Designing a minibinder against a DUF2283 domain-containing protein

The target is a DUF2283 domain-containing protein from a Candidatus Woesearchaeota archaeon.

Target sequence: MESKHLDARGKGEYTYDFRNDILLFKIKNREYNMSIEFENLVVDIDKEGFITGLRIFDASQLFKLSKIALNKVRSFEFNTKVETGDKKEKVITIQLRFVPMLRNKPMIKQGQDIVREAFSSQIKNSEVLCTVA

Starting binder: DKEREREIKLLEKMLERAKKEFKDREKEIKKLEKLIKEAKKKKGKESLEMLRKAARYLARKFPFGYEEYLKAQ

Structure prediction before any mutation:
Amino acid sequence: MESKHLDARGKGEYTYDFRNDILLFKIKNREYNMSIEFENLVVDIDKEGFITGLRIFDASQLFKLSKIALNKVRSFEFNTKVETGDKKEKVITIQLRFVPMLRNKPMIKQGQDIVREAFSSQIKNSEVLCTVA
Amino acid sequence: DKEREREIKLLEKMLERAKKEFKDREKEIKKLEKLIKEAKKKKGKESLEMLRKAARYLARKFPFGYEEYLKAQ
């Protein structure tokens, strides 16, 4: 199966919704088409089926960090891979890495690896690398 | 109670935008509207908790409206 590699280094945006504890990773200048929803994660894709952003609910619980620690980052990166599994499901692997800033000091690099499965014809096999602008 | 009134106005604005942009998503728009209406019937912390549920639903279902909501924060 063909897989598209998308380089979005330097095109990423990080937003933290402190009130609602929702973390947003967005690739600049990409047109949104639709979303694939999971329990605590929403994956946004364009019309071609390639990932444009991530929305993570209850982010402080996922990363086991205070909400204050999520307010500012020195840097962030996400790397997503979409593959087709043996049962024709789409397997979405998301690697998140970032350096929070707490009281103007960088913390130790934080990260999570998330794997989700979807039966969707809308998302396409790909690899997307995005880092802060 | 300034926080409550400000949040109501903001979420109502995003509801109106959702209605204009997503006419074929009637069920989801009705749910957002219901959450806002229920928050209006409540007071204090209970109202704010219901408004939080509305904001999270907006964030899940209406990404453009949610972006505007965040910018207005």

Every structure and every effect on binding described here came from computational prediction, not from laboratory measurement.

1. The starting binder served as the first parent sequence, the best design so far. A59I changed a helix 3 alanine that lay against target F57 and hydrogen-bonded through its backbone to target R55. In summary, A59I was a predicted setback and was dropped. The variant could not be placed on the target with confidence, perhaps because a branched side chain needed more room than the site offered.

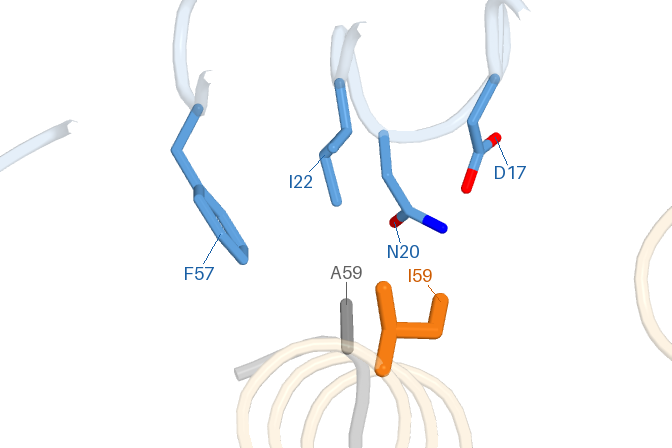
A59I beside target D17, N20, I22 and F57, with the old side chain in gray, the new one in orange and target residues in blue. The close-ups each come from a single predicted structure, whose polar contacts are dashed; the text counts only contacts that most of the models share.

2. R52I replaced a helix 3 arginine that hydrogen-bonded to the backbone of target N20. When binding was examined, the computed result was a gain, and this variant became the parent sequence. I52 only grazed target R19 and N20. Binder R56 gained contact with N20, while binder E3 lost its salt bridge to R19. Removing a positive charge near R19 may have outweighed the lost bonds.

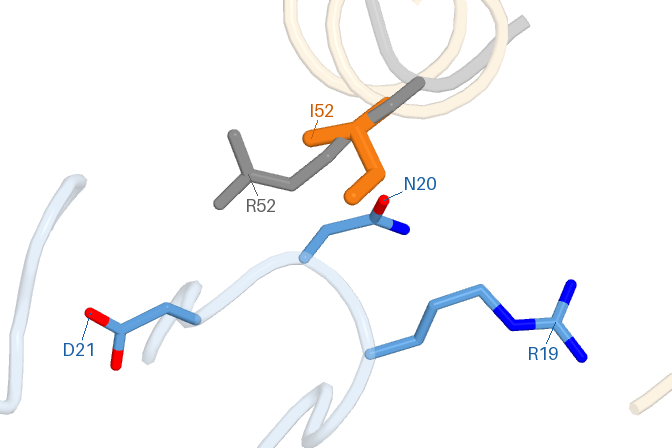
R52I beside target R19, N20 and D21.

3. D24G changed a binder loop residue that had no lasting contact with the target. With D24G present, the binder's predicted hold tightened greatly, and the change was kept. G24 made no steady contact either, but binder E3 recovered its salt bridge to target R19, and binder E7 also reached that arginine. Glycine allows unusual backbone angles and may have helped the helices settle, although local contacts did not explain the gain.

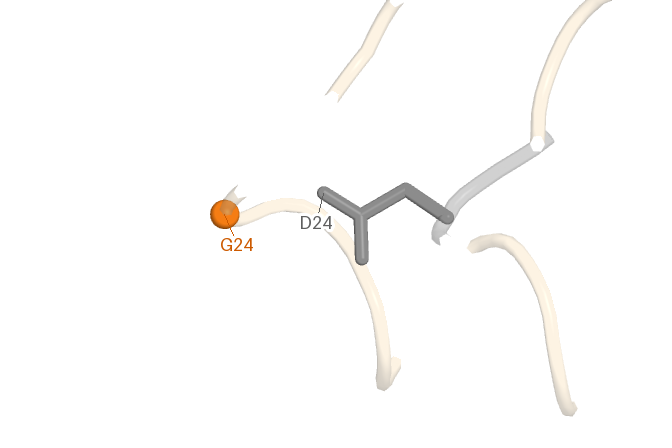
D24G with the old binder laid onto the new pose and no target residue close enough to be drawn.

4. Y69N replaced a helix 4 tyrosine that hydrogen-bonded to target N20. The verdict on Y69N was a large predicted setback, so the tyrosine stayed. N69 touched target D17 instead, and the binder shifted, losing the contact between its R56 and target F57, among others. Asparagine can also form hydrogen bonds, but it was probably too short to reach N20.

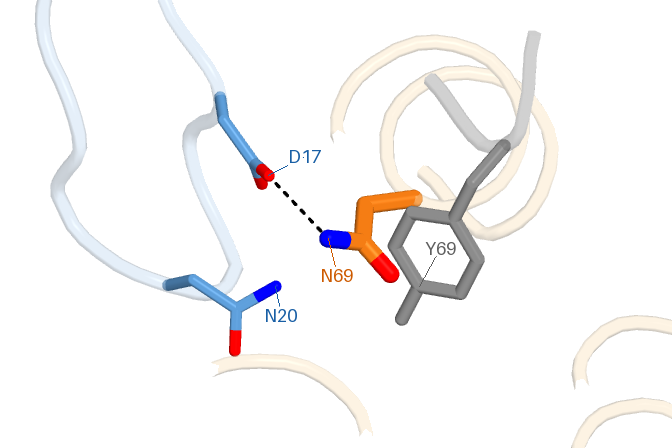
Y69N near target D17 and N20, with the old binder laid onto the new pose.

5. R56N+Y69F changed two binder residues. R56, in helix 3, touched target N20 and F57, hydrogen-bonded to the N20 backbone and formed a salt bridge with D58; Y69 also bonded to N20. Modelled binding fell far below that of the parent sequence, and the pair was discarded. N56 still bonded to N20 but reached neither F57 nor D58, and F69, lacking the hydroxyl, had no stable contact. Either loss could have been responsible.

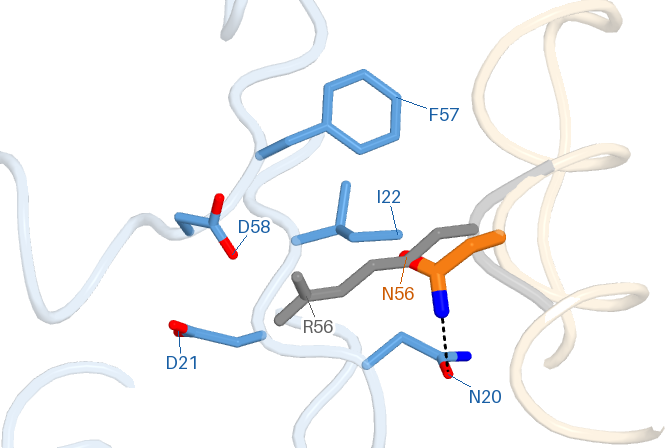
R56N beside target N20, D21, I22, F57 and D58.

6. A59E put an acid in place of the binder alanine resting on target F57. With A59E, the grip was predicted to loosen sharply, and the change was rejected. E59 kept the backbone bond to target R55, touched I22 and hydrogen-bonded to N20, but left F57 and pressed against the similarly charged D17. Crowding and charge repulsion probably cost more than the added contacts returned.

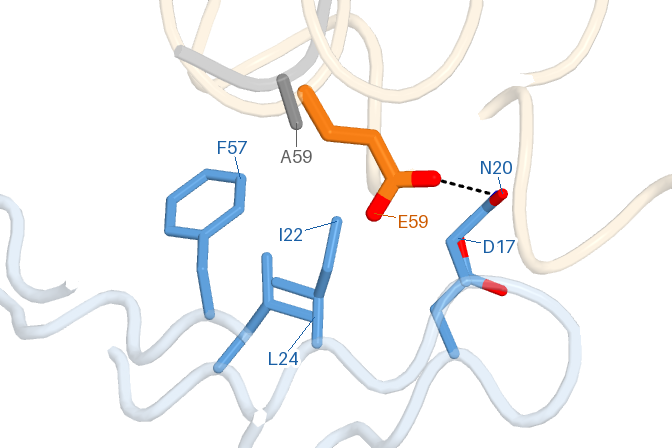
A59E among target D17, N20, I22, L24 and F57.

7. L70A+Q73I altered the binder's C-terminal end. L70, in helix 4, lay against target D17 and L24, while the terminal Q73 only brushed target R19. Overall, the pair was a large computed setback and was not kept. Neither new residue held a contact, the binder moved, and its R56 lost touch with target N20 and F57. Loss of the leucine's bulk was a plausible cause, though the changes were not tested separately.

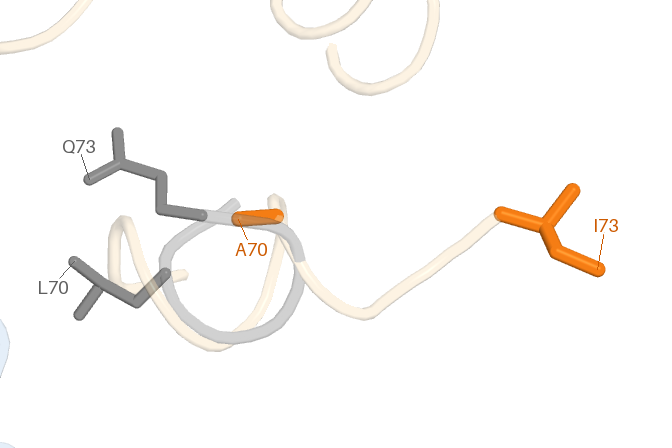
L70A+Q73I with the old binder laid onto the new pose and no target residue close enough to be drawn.

8. R56Q+G65Q replaced the binder arginine spanning target N20, F57 and D58, along with a helix 4 glycine that had no steady target contact. Predicted binding showed a gain, and this variant became the parent sequence. Q56 kept the N20 backbone bond and the F57 contact, traded the D58 salt bridge for a hydrogen bond, and added I22. Binder A55 now touched target N20, and binder Y66 touched target I22. Q65 stayed clear of the target but may have steadied its helix, since glutamine favors helices more than glycine does. Neither change could be credited alone.

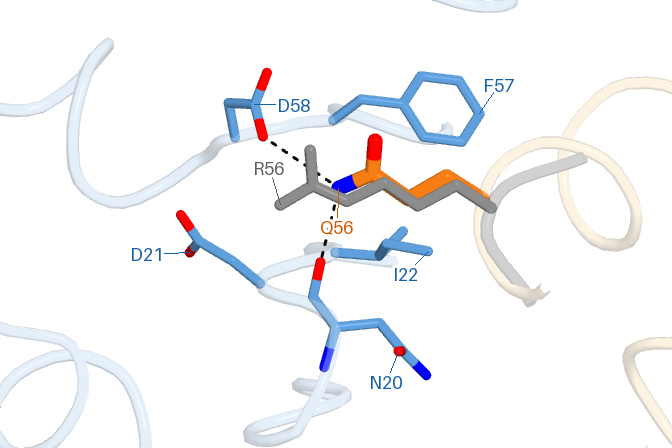
R56Q beside target N20, D21, I22, F57 and D58.

9. R60Q changed a helix 3 arginine that lay against target E37 and F57, formed a salt bridge with E37 and hydrogen-bonded to the backbone of F38 and E39. With R60Q in place, the modelled hold loosened, so the arginine was retained. Q60 still touched F57 and bonded to E37, and its backbone bonded to target R55, but the salt bridge and the F38 and E39 bonds disappeared. This acidic patch seemed to need arginine's charge and reach.

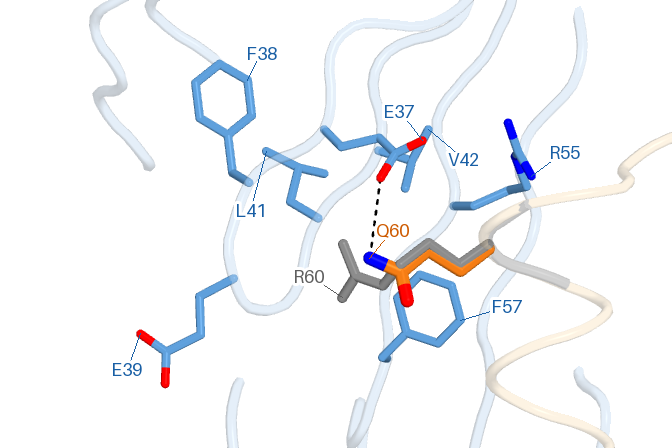
R60Q beside target E37, F38, E39, L41, V42, R55 and F57.

10. R60N+Y66R replaced that same arginine and a helix 4 tyrosine, which hydrogen-bonded to target D17 and covered target I22 and L24. In sum, this was a large predicted setback, and both changes were dropped. No reliable binding position emerged. Asparagine presumably could not reproduce the bonds of R60, and arginine may have suited the two nonpolar residues poorly, but their shares in the loss were unknown.

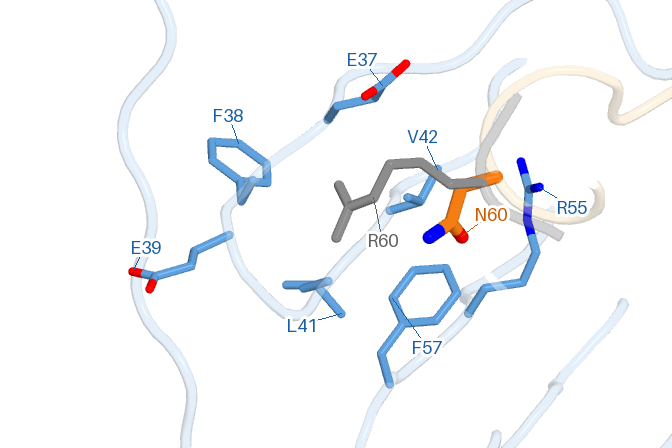
R60N near target E37, F38, E39, L41, V42, R55 and F57, with the variant laid onto the earlier design's pose.

11. A55D changed a helix 3 alanine that sat against target N20. The computed result for binding was a large loss relative to the parent sequence, which was retained. D55 formed a salt bridge with target R19 and a hydrogen bond with N20, yet binder Q56 lost target F57 and D58, and binder E7 lost its close contact with R19. The larger side chain apparently made its bonds at its neighbors' expense.

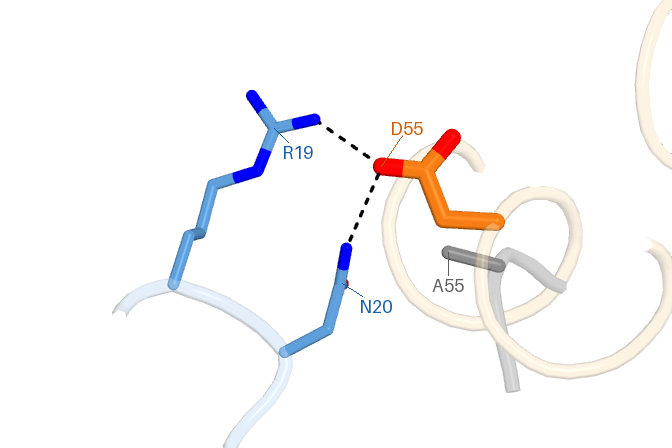
A55D beside target R19 and N20.

12. Q56Y+Y69S replaced both binder residues that hydrogen-bonded to target N20; Q56 also touched target I22 and F57 and bonded to D58. With this pair, the hold was expected to slacken greatly, and the variant was set aside. Y56 kept only F57, S69 had no lasting contact, and the binder shifted so that its Y66 met target K26 and D44. Losing both bonds to N20 probably removed an anchor, though neither change was isolated.

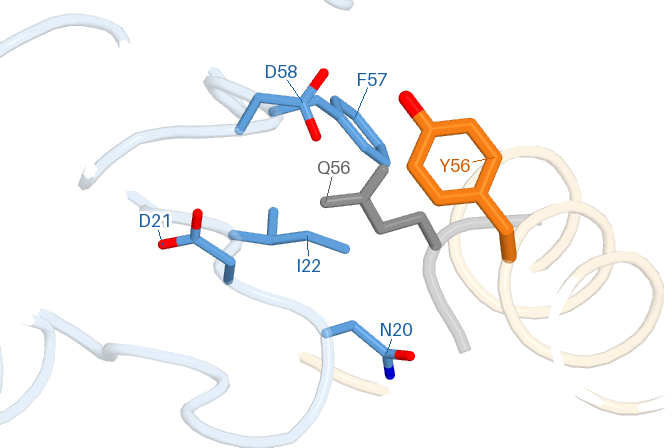
Q56Y beside target N20, D21, I22, F57 and D58.

13. L70I swapped the binder leucine lying against target D17 and L24 for its isomer. In summary, L70I was predicted to be about neutral, and the parent sequence stayed as it was. I70 kept D17 but lost L24, while binder Y66 regained close contact with D17. Similar nonpolar bulk seemed sufficient here, even with a different shape.

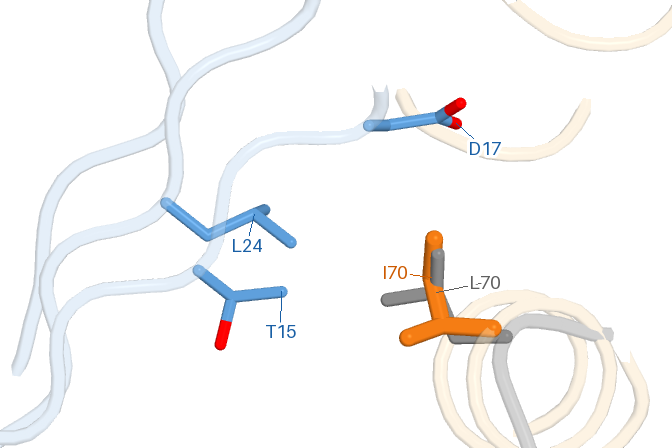
L70I beside target T15, D17 and L24.

14. A55R+A59R put arginines in place of the two helix 3 alanines that touched target N20 and F57, respectively. Predicted binding was far poorer than for the parent sequence, and neither change was kept. The variant found no dependable position on the target. Two long, charged side chains probably obstructed the close approach of the helix, although either might have been enough.

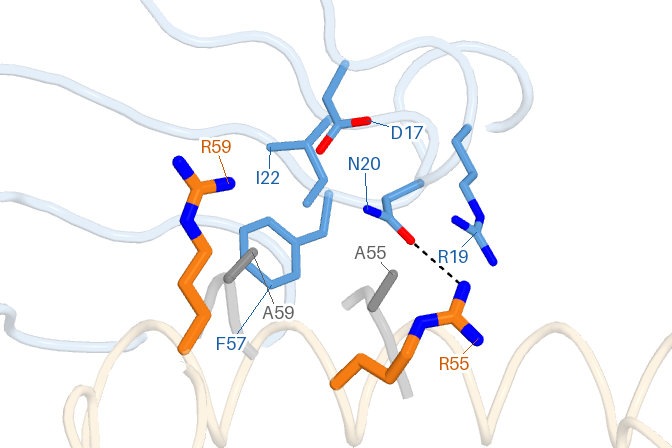
A55R+A59R near target D17, R19, N20, I22 and F57.

15. A59Q introduced a neutral polar side chain where the binder's alanine met target F57 and R55. With A59Q present, the computed hold weakened greatly, so alanine remained. Q59 kept both partners, added target I22 and made another hydrogen bond to R55. However, binder K61, P63 and Y66 lost close contact with target E37, Y32 and L24, respectively. Since nonpolar, acidic and neutral polar replacements had all fared worse, size was the likeliest shared problem.

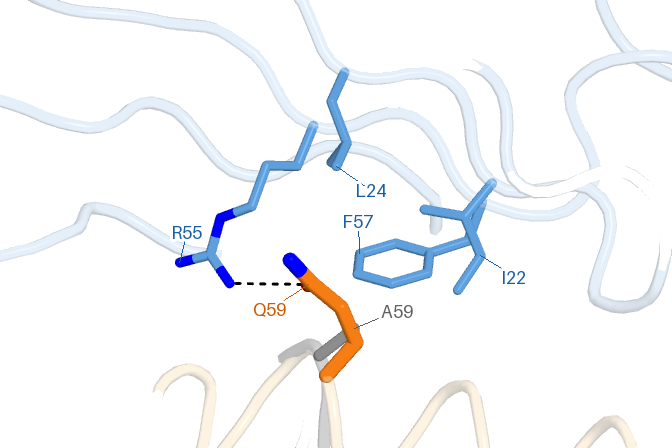
A59Q beside target I22, L24, R55 and F57.

16. A55L+E67K enlarged the binder alanine against target N20 and reversed the charge of a helix 4 glutamate that formed a salt bridge with target K26. The outcome was a large predicted setback, and the pair was rejected. L55 only skimmed target R19 and N20, and binder Q56 lost target F57 and D58, as it had with A55D. K67 paired with target E13 but sat near the positive K26. Crowding, repulsion or both could have caused the loss.

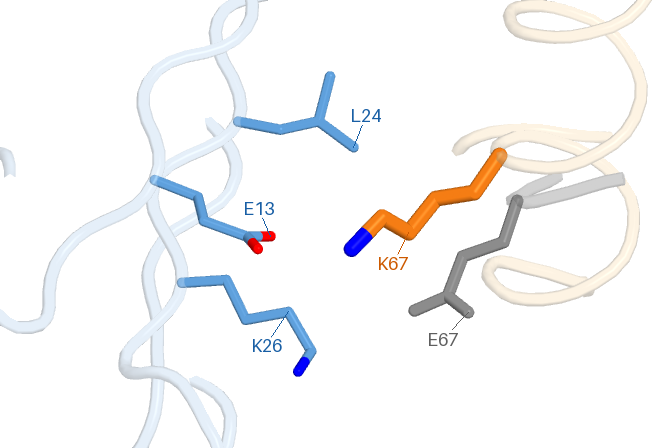
E67K beside target E13, L24 and K26.

The best design overall was variant 8, which carried D24G+R52I+R56Q+G65Q. It was predicted to bind far better than the starting binder, with a confidently modelled interface.

Final binder: DKEREREIKLLEKMLERAKKEFKGREKEIKKLEKLIKEAKKKKGKESLEMLIKAAQYLARKFPFQYEEYLKAQ

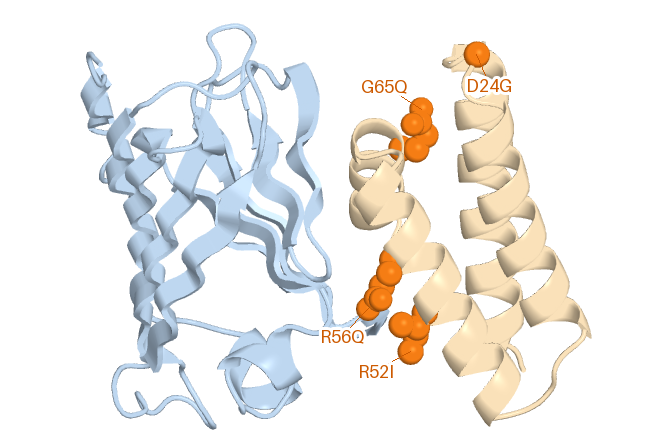
The final complex, with the target in pale blue, the binder in pale orange and the side chains that differ from the start as orange spheres.

For this target, the predictions favored an interface carried by binder helices 3 and 4. Helix 3 did best with alanine at 55 and 59, against target N20 and F57, and a long, positive arginine at 60 for target E37 and the neighboring backbone. Q56 linked target N20, I22, F57 and D58, though its benefit was seen only alongside Q65. In helix 4, the predictions favored tyrosine at 69 to reach target N20, and leucine or isoleucine at 70. Binder Y66, over target D17, I22 and L24, and binder E67, paired with target K26, also appeared worth keeping, but were changed only in pairs.

Around this core, the final model placed binder E7 against target R19, K61 against target E37 and P63 against target Y32. Glycine at binder position 24 and isoleucine at 52 were favored despite little or no direct contact. The predictions argued against enlarging binder positions 55 or 59, shortening 60 or 69, and probably against placing like charges beside target D17 or K26. Extra bonds at one position were no advantage when established contacts around it were lost.